# Editing a minibinder against the QsdR regulatory domain

The surface this binder covers is a mostly helical patch where arginines lie among nonpolar side chains. It belongs to the target, the QsdR TetR regulatory C-terminal domain-containing protein from Actinomycetes, and the 63-residue minibinder meets it with two helices.

Target sequence: MPSARRVIDHDTALTAARRRFVATGGLPMDEVCRDLNVSRATLYRVVGSRDLLLGDVLWQLARRTLDMAVHETRGAGASGVELLLGTADRFERAVARFAPVQRLLREEPVDALRVLFTGSGRVHERMVDAWAGLLREARRSGELAELPFGVDESAYALVRVGESMLYGDLLAGVVPDGELAERLRRTILCAG

Starting binder: MLTEEEKKELRKIYQELFLKILDLFDEYDKDNDDDDDDDDDDEIEDLLFKAYAAVLKAMEEVN

The two are predicted to dock like this:
Amino acid sequence: MPSARRVIDHDTALTAARRRFVATGGLPMDEVCRDLNVSRATLYRVVGSRDLLLGDVLWQLARRTLDMAVHETRGAGASGVELLLGTADRFERAVARFAPVQRLLREEPVDALRVLFTGSGRVHERMVDAWAGLLREARRSGELAELPFGVDESAYALVRVGESMLYGDLLAGVVPDGELAERLRRTILCAG
Amino acid sequence: MLTEEEKKELRKIYQELFLKILDLFDEYDKDNDDDDDDDDDDEIEDLLFKAYAAVLKAMEEVN
């Protein structure tokens, strides 16, 4: 029996899981265990569940992509409502074209929907918190006027519009409509 | 014009570059809580975001 009493932490498990996800669009827990040289019991004790680990991977990728989208939209000279709209547009284009996420949606649609859009992966709530942060900063800086619905409700609505763009074809057989999405976001961000 | 085998090799290369850029972001974040702090560090962050965007685009184009 090997002397593999390895202590791993969440960050080490997350890095191994992220590597597998980027390469294949999946998260096979037995392969992650092999990569880390730990038992299944040890991995689950550290990460809690596959849903939580996959959610953490998807959140890391989403957070980086959102940060890139903000950075690029500001660099193009946008502020206020146009910053928020341009950020959403850039984020959605990046996600729509990121092959590992698209493979996950195609090959494991039930798991993907559960992890991304329910509490199981804690991705949805972190996305809402991130968007609420963007809205608060834009208001604090004077770049954004009063929101018709309040910050938290606006962030929630923006995230739901983005989710529909990701799953439009899968859920409804309808090609996602970027113009409709922009109109909805503009309505959320400015009542007039 | 790339063959399917050349595309396969490029996909692996770009996947590894993408992961290395994510690792660099992790190291950058650990060094400081400065996500808004100072204009000097913006050059490093700017370079990281440009690299991130470029690799995402390259991964897309090879597919």

All structures and binding outcomes here are computed predictions, and none comes from an experiment. Each candidate is made from the best design so far, called the template, and compared with it.

## F18R and L19F

Q: What happens when binder helix 1 takes F18R and L19F together?

A: Computed binding drops sharply, and no reliable pose emerges. In the template, binder F18 rests on target V22, L61 and F98, and binder L19 on target R18, R19 and V22. A charge probably suits the first, nonpolar site poorly, though either edit could be responsible.

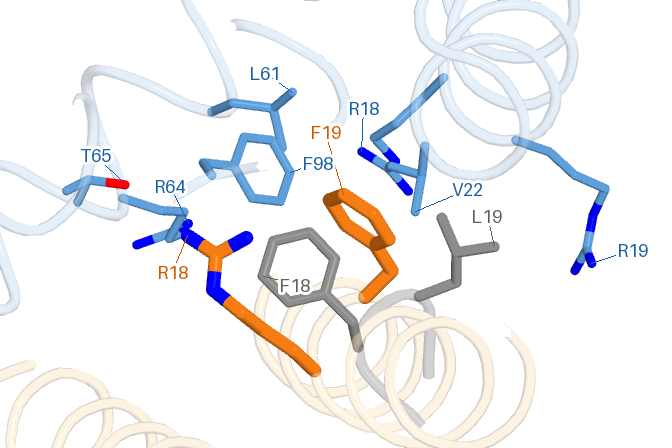
F18R and L19F overlaid on the template's pose near target R18, R19, V22, L61 and F98, with old side chains gray, new ones orange and target residues blue. Each close-up shows one of several predicted models, with close polar atoms joined by dashes; the text counts only contacts that most of the models share.

## E60I

Q: How does E60I, on helix 2, fare?

A: The calculation favors it, and this candidate becomes the template. Glutamate lies against target R97 and forms a salt bridge with it, while isoleucine keeps only the packing. Contact with the arginine's hydrocarbon stem may be enough here.

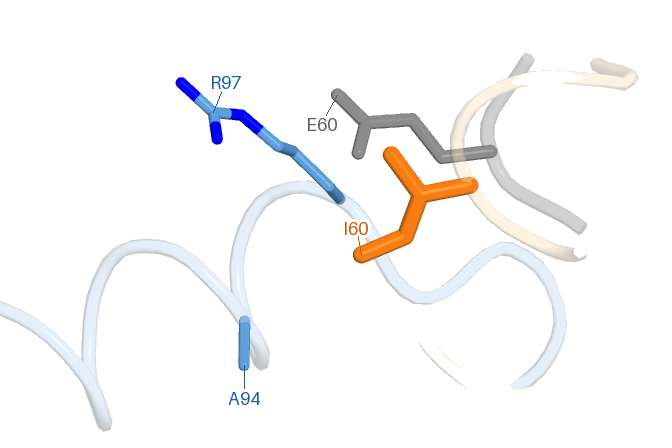
E60I beside target A94 and R97.

## F25Q and D46A

Q: What follows from F25Q on helix 1 with D46A on helix 2?

A: Computed binding goes down. Glutamine touches target R64 as phenylalanine does, but alanine gives up the aspartate's hydrogen bond to target H71. That loss, the more polar position 25, or both may outweigh a new salt bridge from binder K57 to target E72.

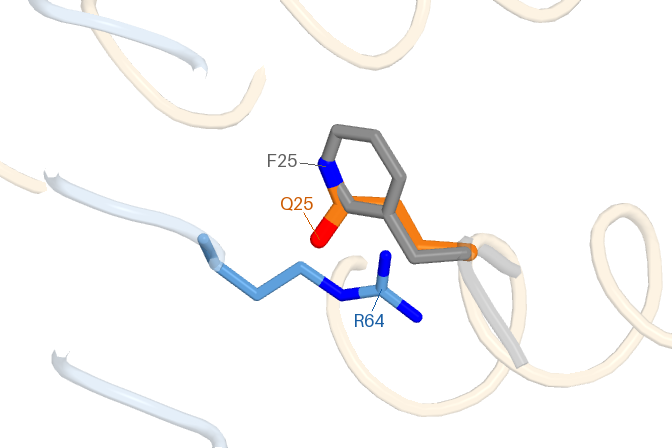
F25Q beside target R64.

## Q15F and F25V

Q: How does helix 1 respond to Q15F and F25V?

A: The pair is strongly disfavored by the calculation, which cannot place the binder with confidence. The template's Q15 meets target V22, and its F25 meets target R64. Added bulk at 15 or shorter reach at 25 could be the cause.

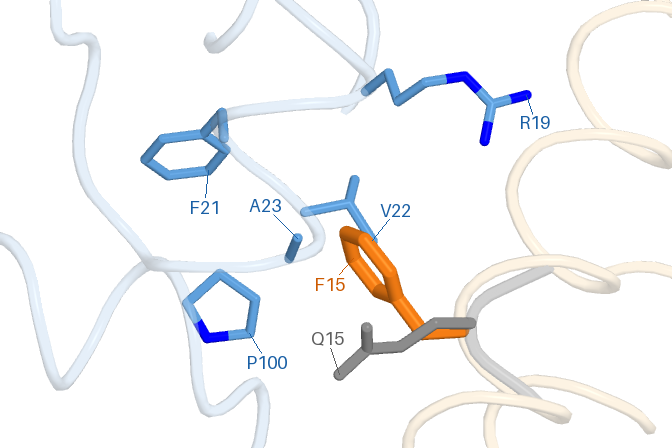
Q15F overlaid on the template's pose near target R19, V22 and A23.

## Q15K

Q: What about Q15K alone?

A: Computed binding falls steeply, leaving no dependable pose. Neutral glutamine sits against target V22, so a positive charge may be unwelcome beside this nonpolar residue on an arginine-rich surface.

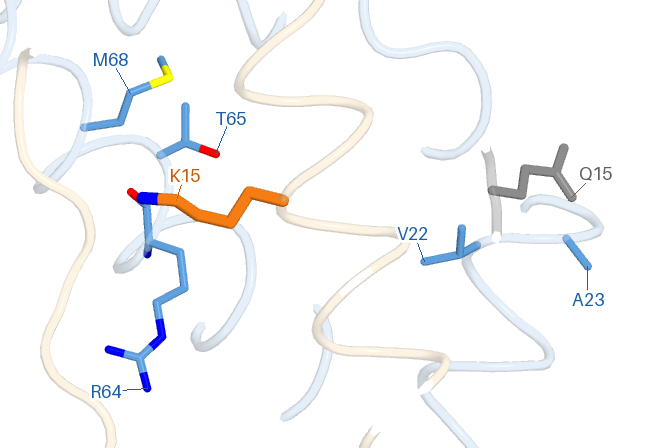
Q15K overlaid on the template's pose near target V22 and A23.

## L19M

Q: What does L19M, a nonpolar exchange on helix 1, do?

A: It is disfavored by the calculation. Methionine keeps leucine's contacts with target R19 and V22 but misses target R18. The branched leucine seems to fill this site better than a flexible, unbranched chain.

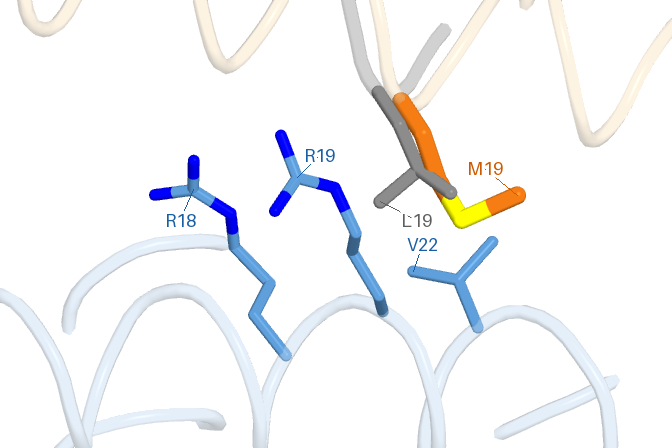
L19M among target R18, R19 and V22.

## L22Y and F49I

Q: Where do L22Y on helix 1 and F49I on helix 2 lead?

A: Computed binding goes far down, and the pose becomes uncertain. Binder L22 ordinarily nestles among target R18, L61 and R64, while binder F49 covers target D67, M68 and H71. Tyrosine may crowd the leucine's site, but this candidate cannot separate the edits.

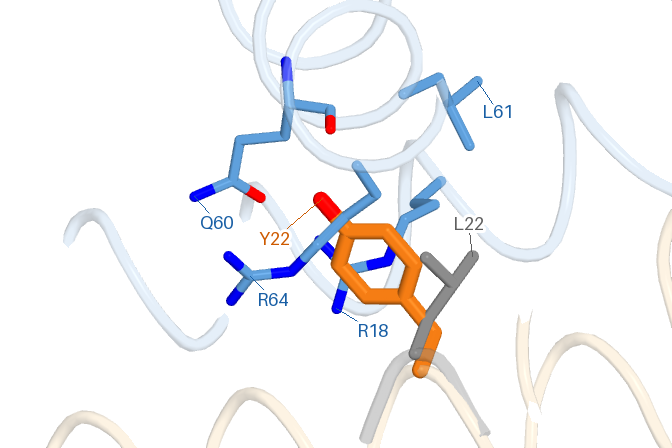
L22Y among target R18, Q60, L61 and R64.

## Y52H

Q: How does Y52H, on helix 2, compare with the template?

A: The calculation disfavors it. Tyrosine lies against target R64, T65 and M68 and hydrogen-bonds to that threonine. Histidine retains only target R64 and M68, perhaps because it is shorter, and binder L22 also loses touch with target L61.

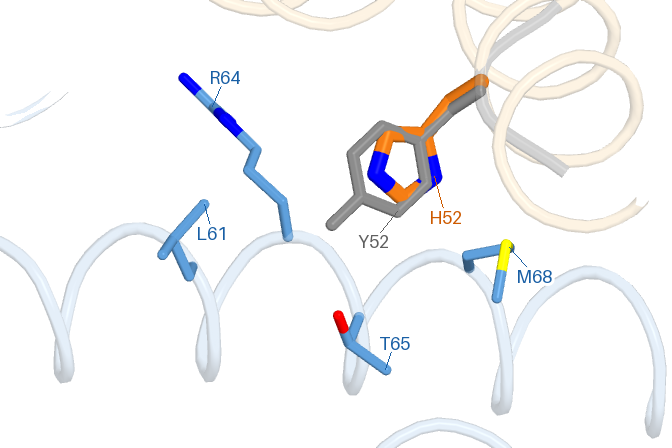
Y52H near target L61, R64, T65 and M68.

## L22R and L56H

Q: What if each helix exchanges a leucine, through L22R and L56H?

A: This candidate is heavily disfavored, with no credible pose computed. The template's L22 touches target R18, L61 and R64, and its L56 touches target M68 and F98. Repulsion between arginines and a polar ring in a greasy site are both plausible causes.

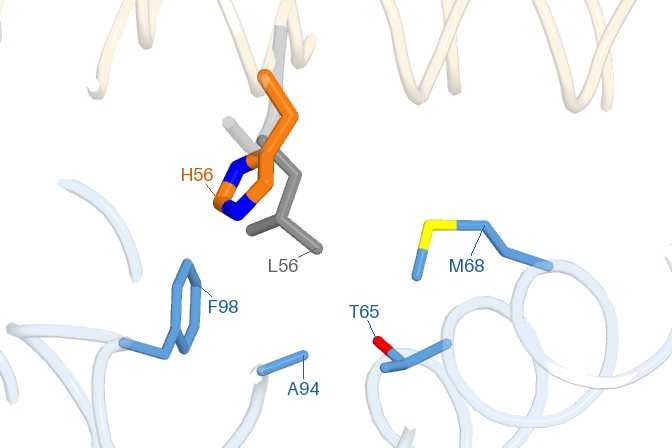
L56H overlaid on the template's pose near target M68 and F98.

## Y52W

Q: Does Y52W move computed binding up or down?

A: It goes down a long way. Tryptophan still meets target R64 and M68 but, like histidine, loses the packing and hydrogen bond with target T65. An aromatic ring alone appears insufficient, and extra bulk may add to the cost.

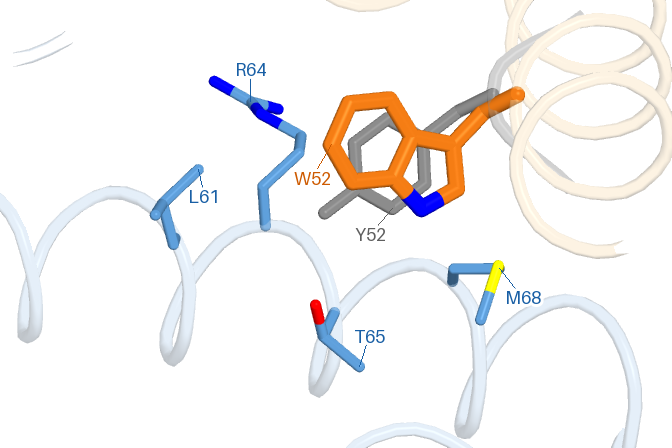
Y52W near target L61, R64, T65 and M68.

## F25M and F49V

Q: What if each helix exchanges a phenylalanine, through F25M and F49V?

A: Computed binding goes up, and both edits join the template. Methionine preserves the contact with target R64, while valine keeps target M68 and H71 but releases target D67. Elsewhere, binder Q15 reaches target A23, binder K50 meets target H71, and binder K57 forms a salt bridge with target E72. Slimmer side chains may let the helices settle better, though neither edit can be credited alone.

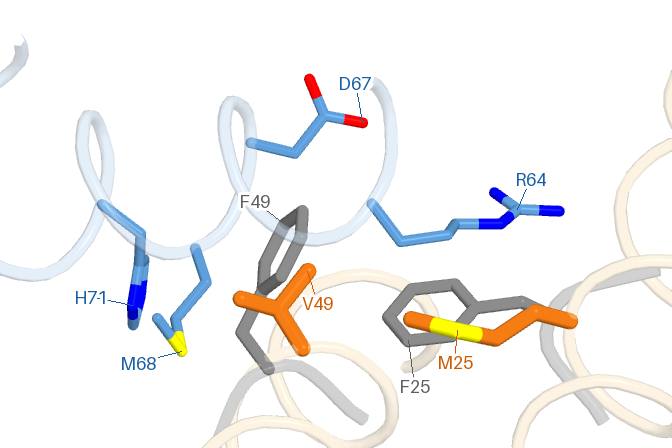
F25M and F49V with target R64, D67, M68 and H71.

## Y52I and E61K

Q: How do Y52I and E61K, both on helix 2, turn out?

A: The calculation strongly disfavors them and finds no trustworthy pose. In the template, Y52 contacts target R64, T65 and M68, with hydrogen bonds to the threonine and the backbone of target L61. Binder E61 forms a salt bridge with target R97. Isoleucine's side chain cannot hydrogen-bond and lysine reverses the charge, so both may contribute.

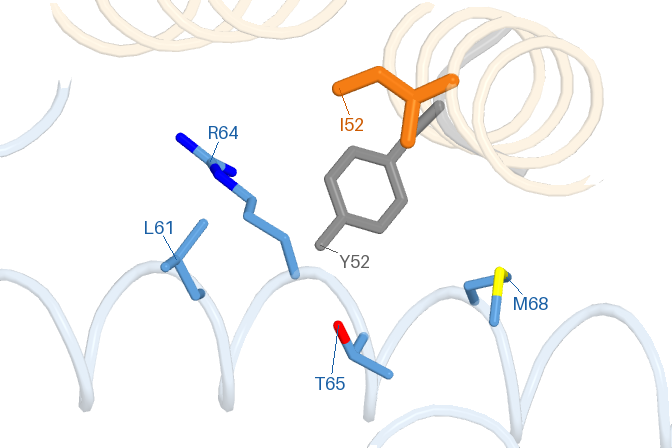
Y52I overlaid on the template's pose near target L61, R64, T65 and M68.

## L19Q and D29S

Q: What comes of L19Q and D29S on helix 1?

A: Computed binding declines greatly. Glutamine keeps target R19 and V22 but loses target R18, and serine forfeits the aspartate's salt bridges to target R63 and R64. Binder Q15 also leaves target V22, and binder E16 no longer pairs with target R19, suggesting a loosening along the helix.

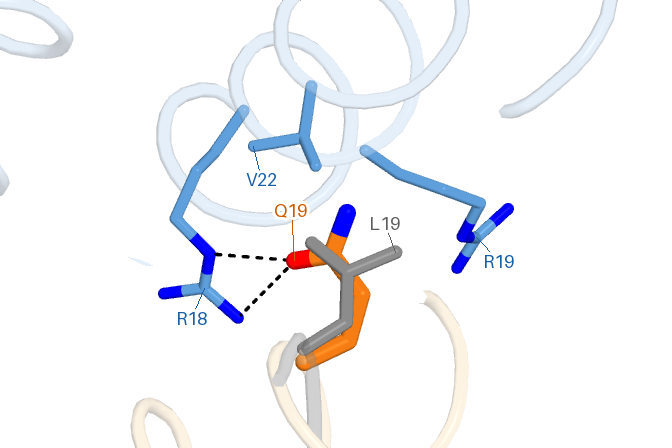
L19Q among target R18, R19 and V22.

## D29E and I60Q

Q: What is the effect of D29E on helix 1 with I60Q on helix 2?

A: Computed binding stays about level, so the template stands. Glutamate keeps the salt bridges to target R63 and R64. Glutamine still leans on target R97, adding hydrogen bonds to it and to the backbone of target A94. The bridge from binder K57 to target E72 disappears, possibly offsetting those gains.

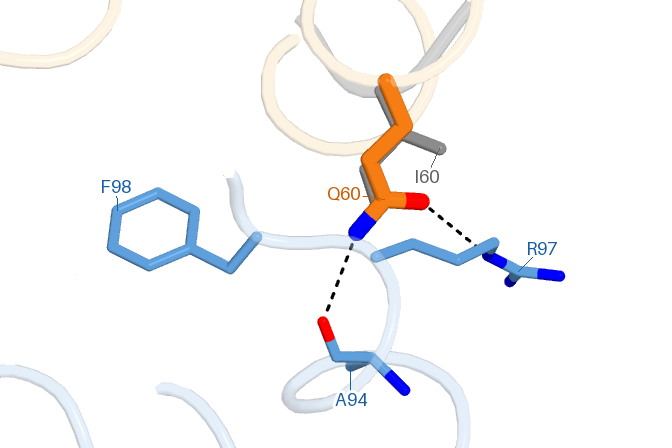
I60Q beside target A94, R97 and F98.

## V49I and K50E

Q: How do the adjacent helix 2 edits V49I and K50E fare?

A: They are favored by the calculation and carried forward. Isoleucine touches target M68 and H71 as valine does, while glutamate keeps lysine's contact with target H71 and adds a hydrogen bond to it. That bond, fuller packing, or both may explain the gain. Isoleucine's acceptance here also casts suspicion on L22Y in the earlier pair with F49I, although the templates differ.

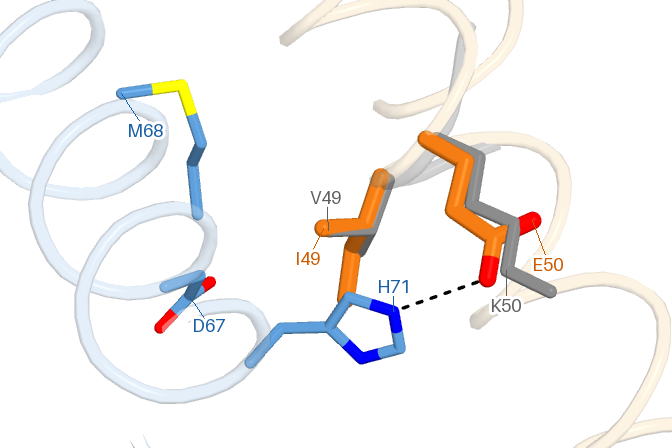
V49I and K50E with target D67, M68 and H71.

## K57H

Q: What does K57H do on helix 2?

A: Computed binding is essentially unchanged, and the template keeps lysine. Histidine replaces the salt bridge to target E72 with a hydrogen bond and rests against target M68 and E72, apparently an even trade.

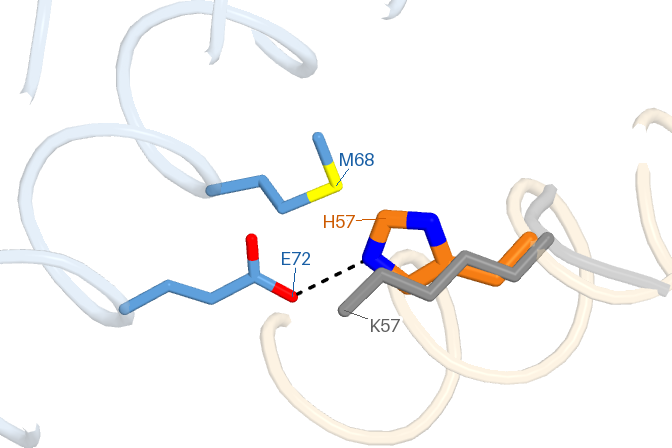
K57H beside target M68 and E72.

## The design with F25M, F49I, K50E and E60I

The best design overall is the V49I and K50E candidate, which also inherits E60I and F25M. The calculation strongly favors it over the start and predicts its interface with confidence.

Final binder: MLTEEEKKELRKIYQELFLKILDLMDEYDKDNDDDDDDDDDDEIEDLLIEAYAAVLKAMIEVN

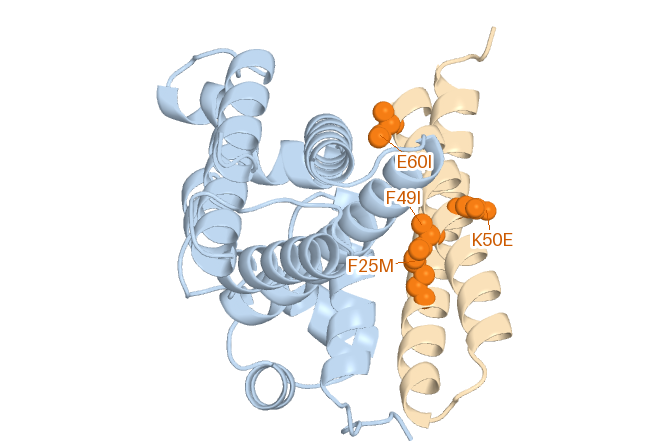
The whole final complex, with the target pale blue, the binder pale orange and side chains that differ from the start as orange spheres.

## What this target wants from a binder

On binder helix 1, the predictions favor nonpolar F18, L19 and L22 against target V22, L61, F98 and the nearby arginines, flanked by neutral Q15 and flexible M25. Acidic binder residues at 16, 23, 26 and 29 pair with the target's arginines.

On helix 2, they favor tyrosine at 52, which reaches target T65 where histidine and tryptophan do not, and nonpolar I49 and L56 around target M68. Binder E50 hydrogen-bonds to target H71, and binder E61 pairs with target R97. Position 57 accepts lysine or histidine, while position 60 does better with isoleucine than glutamate.

The predictions argue against lysine at binder position 15 and against the replacements tried for L19 and Y52. Charged or polar residues at 18, 22 and 56 also look best avoided, although that evidence comes only from paired edits.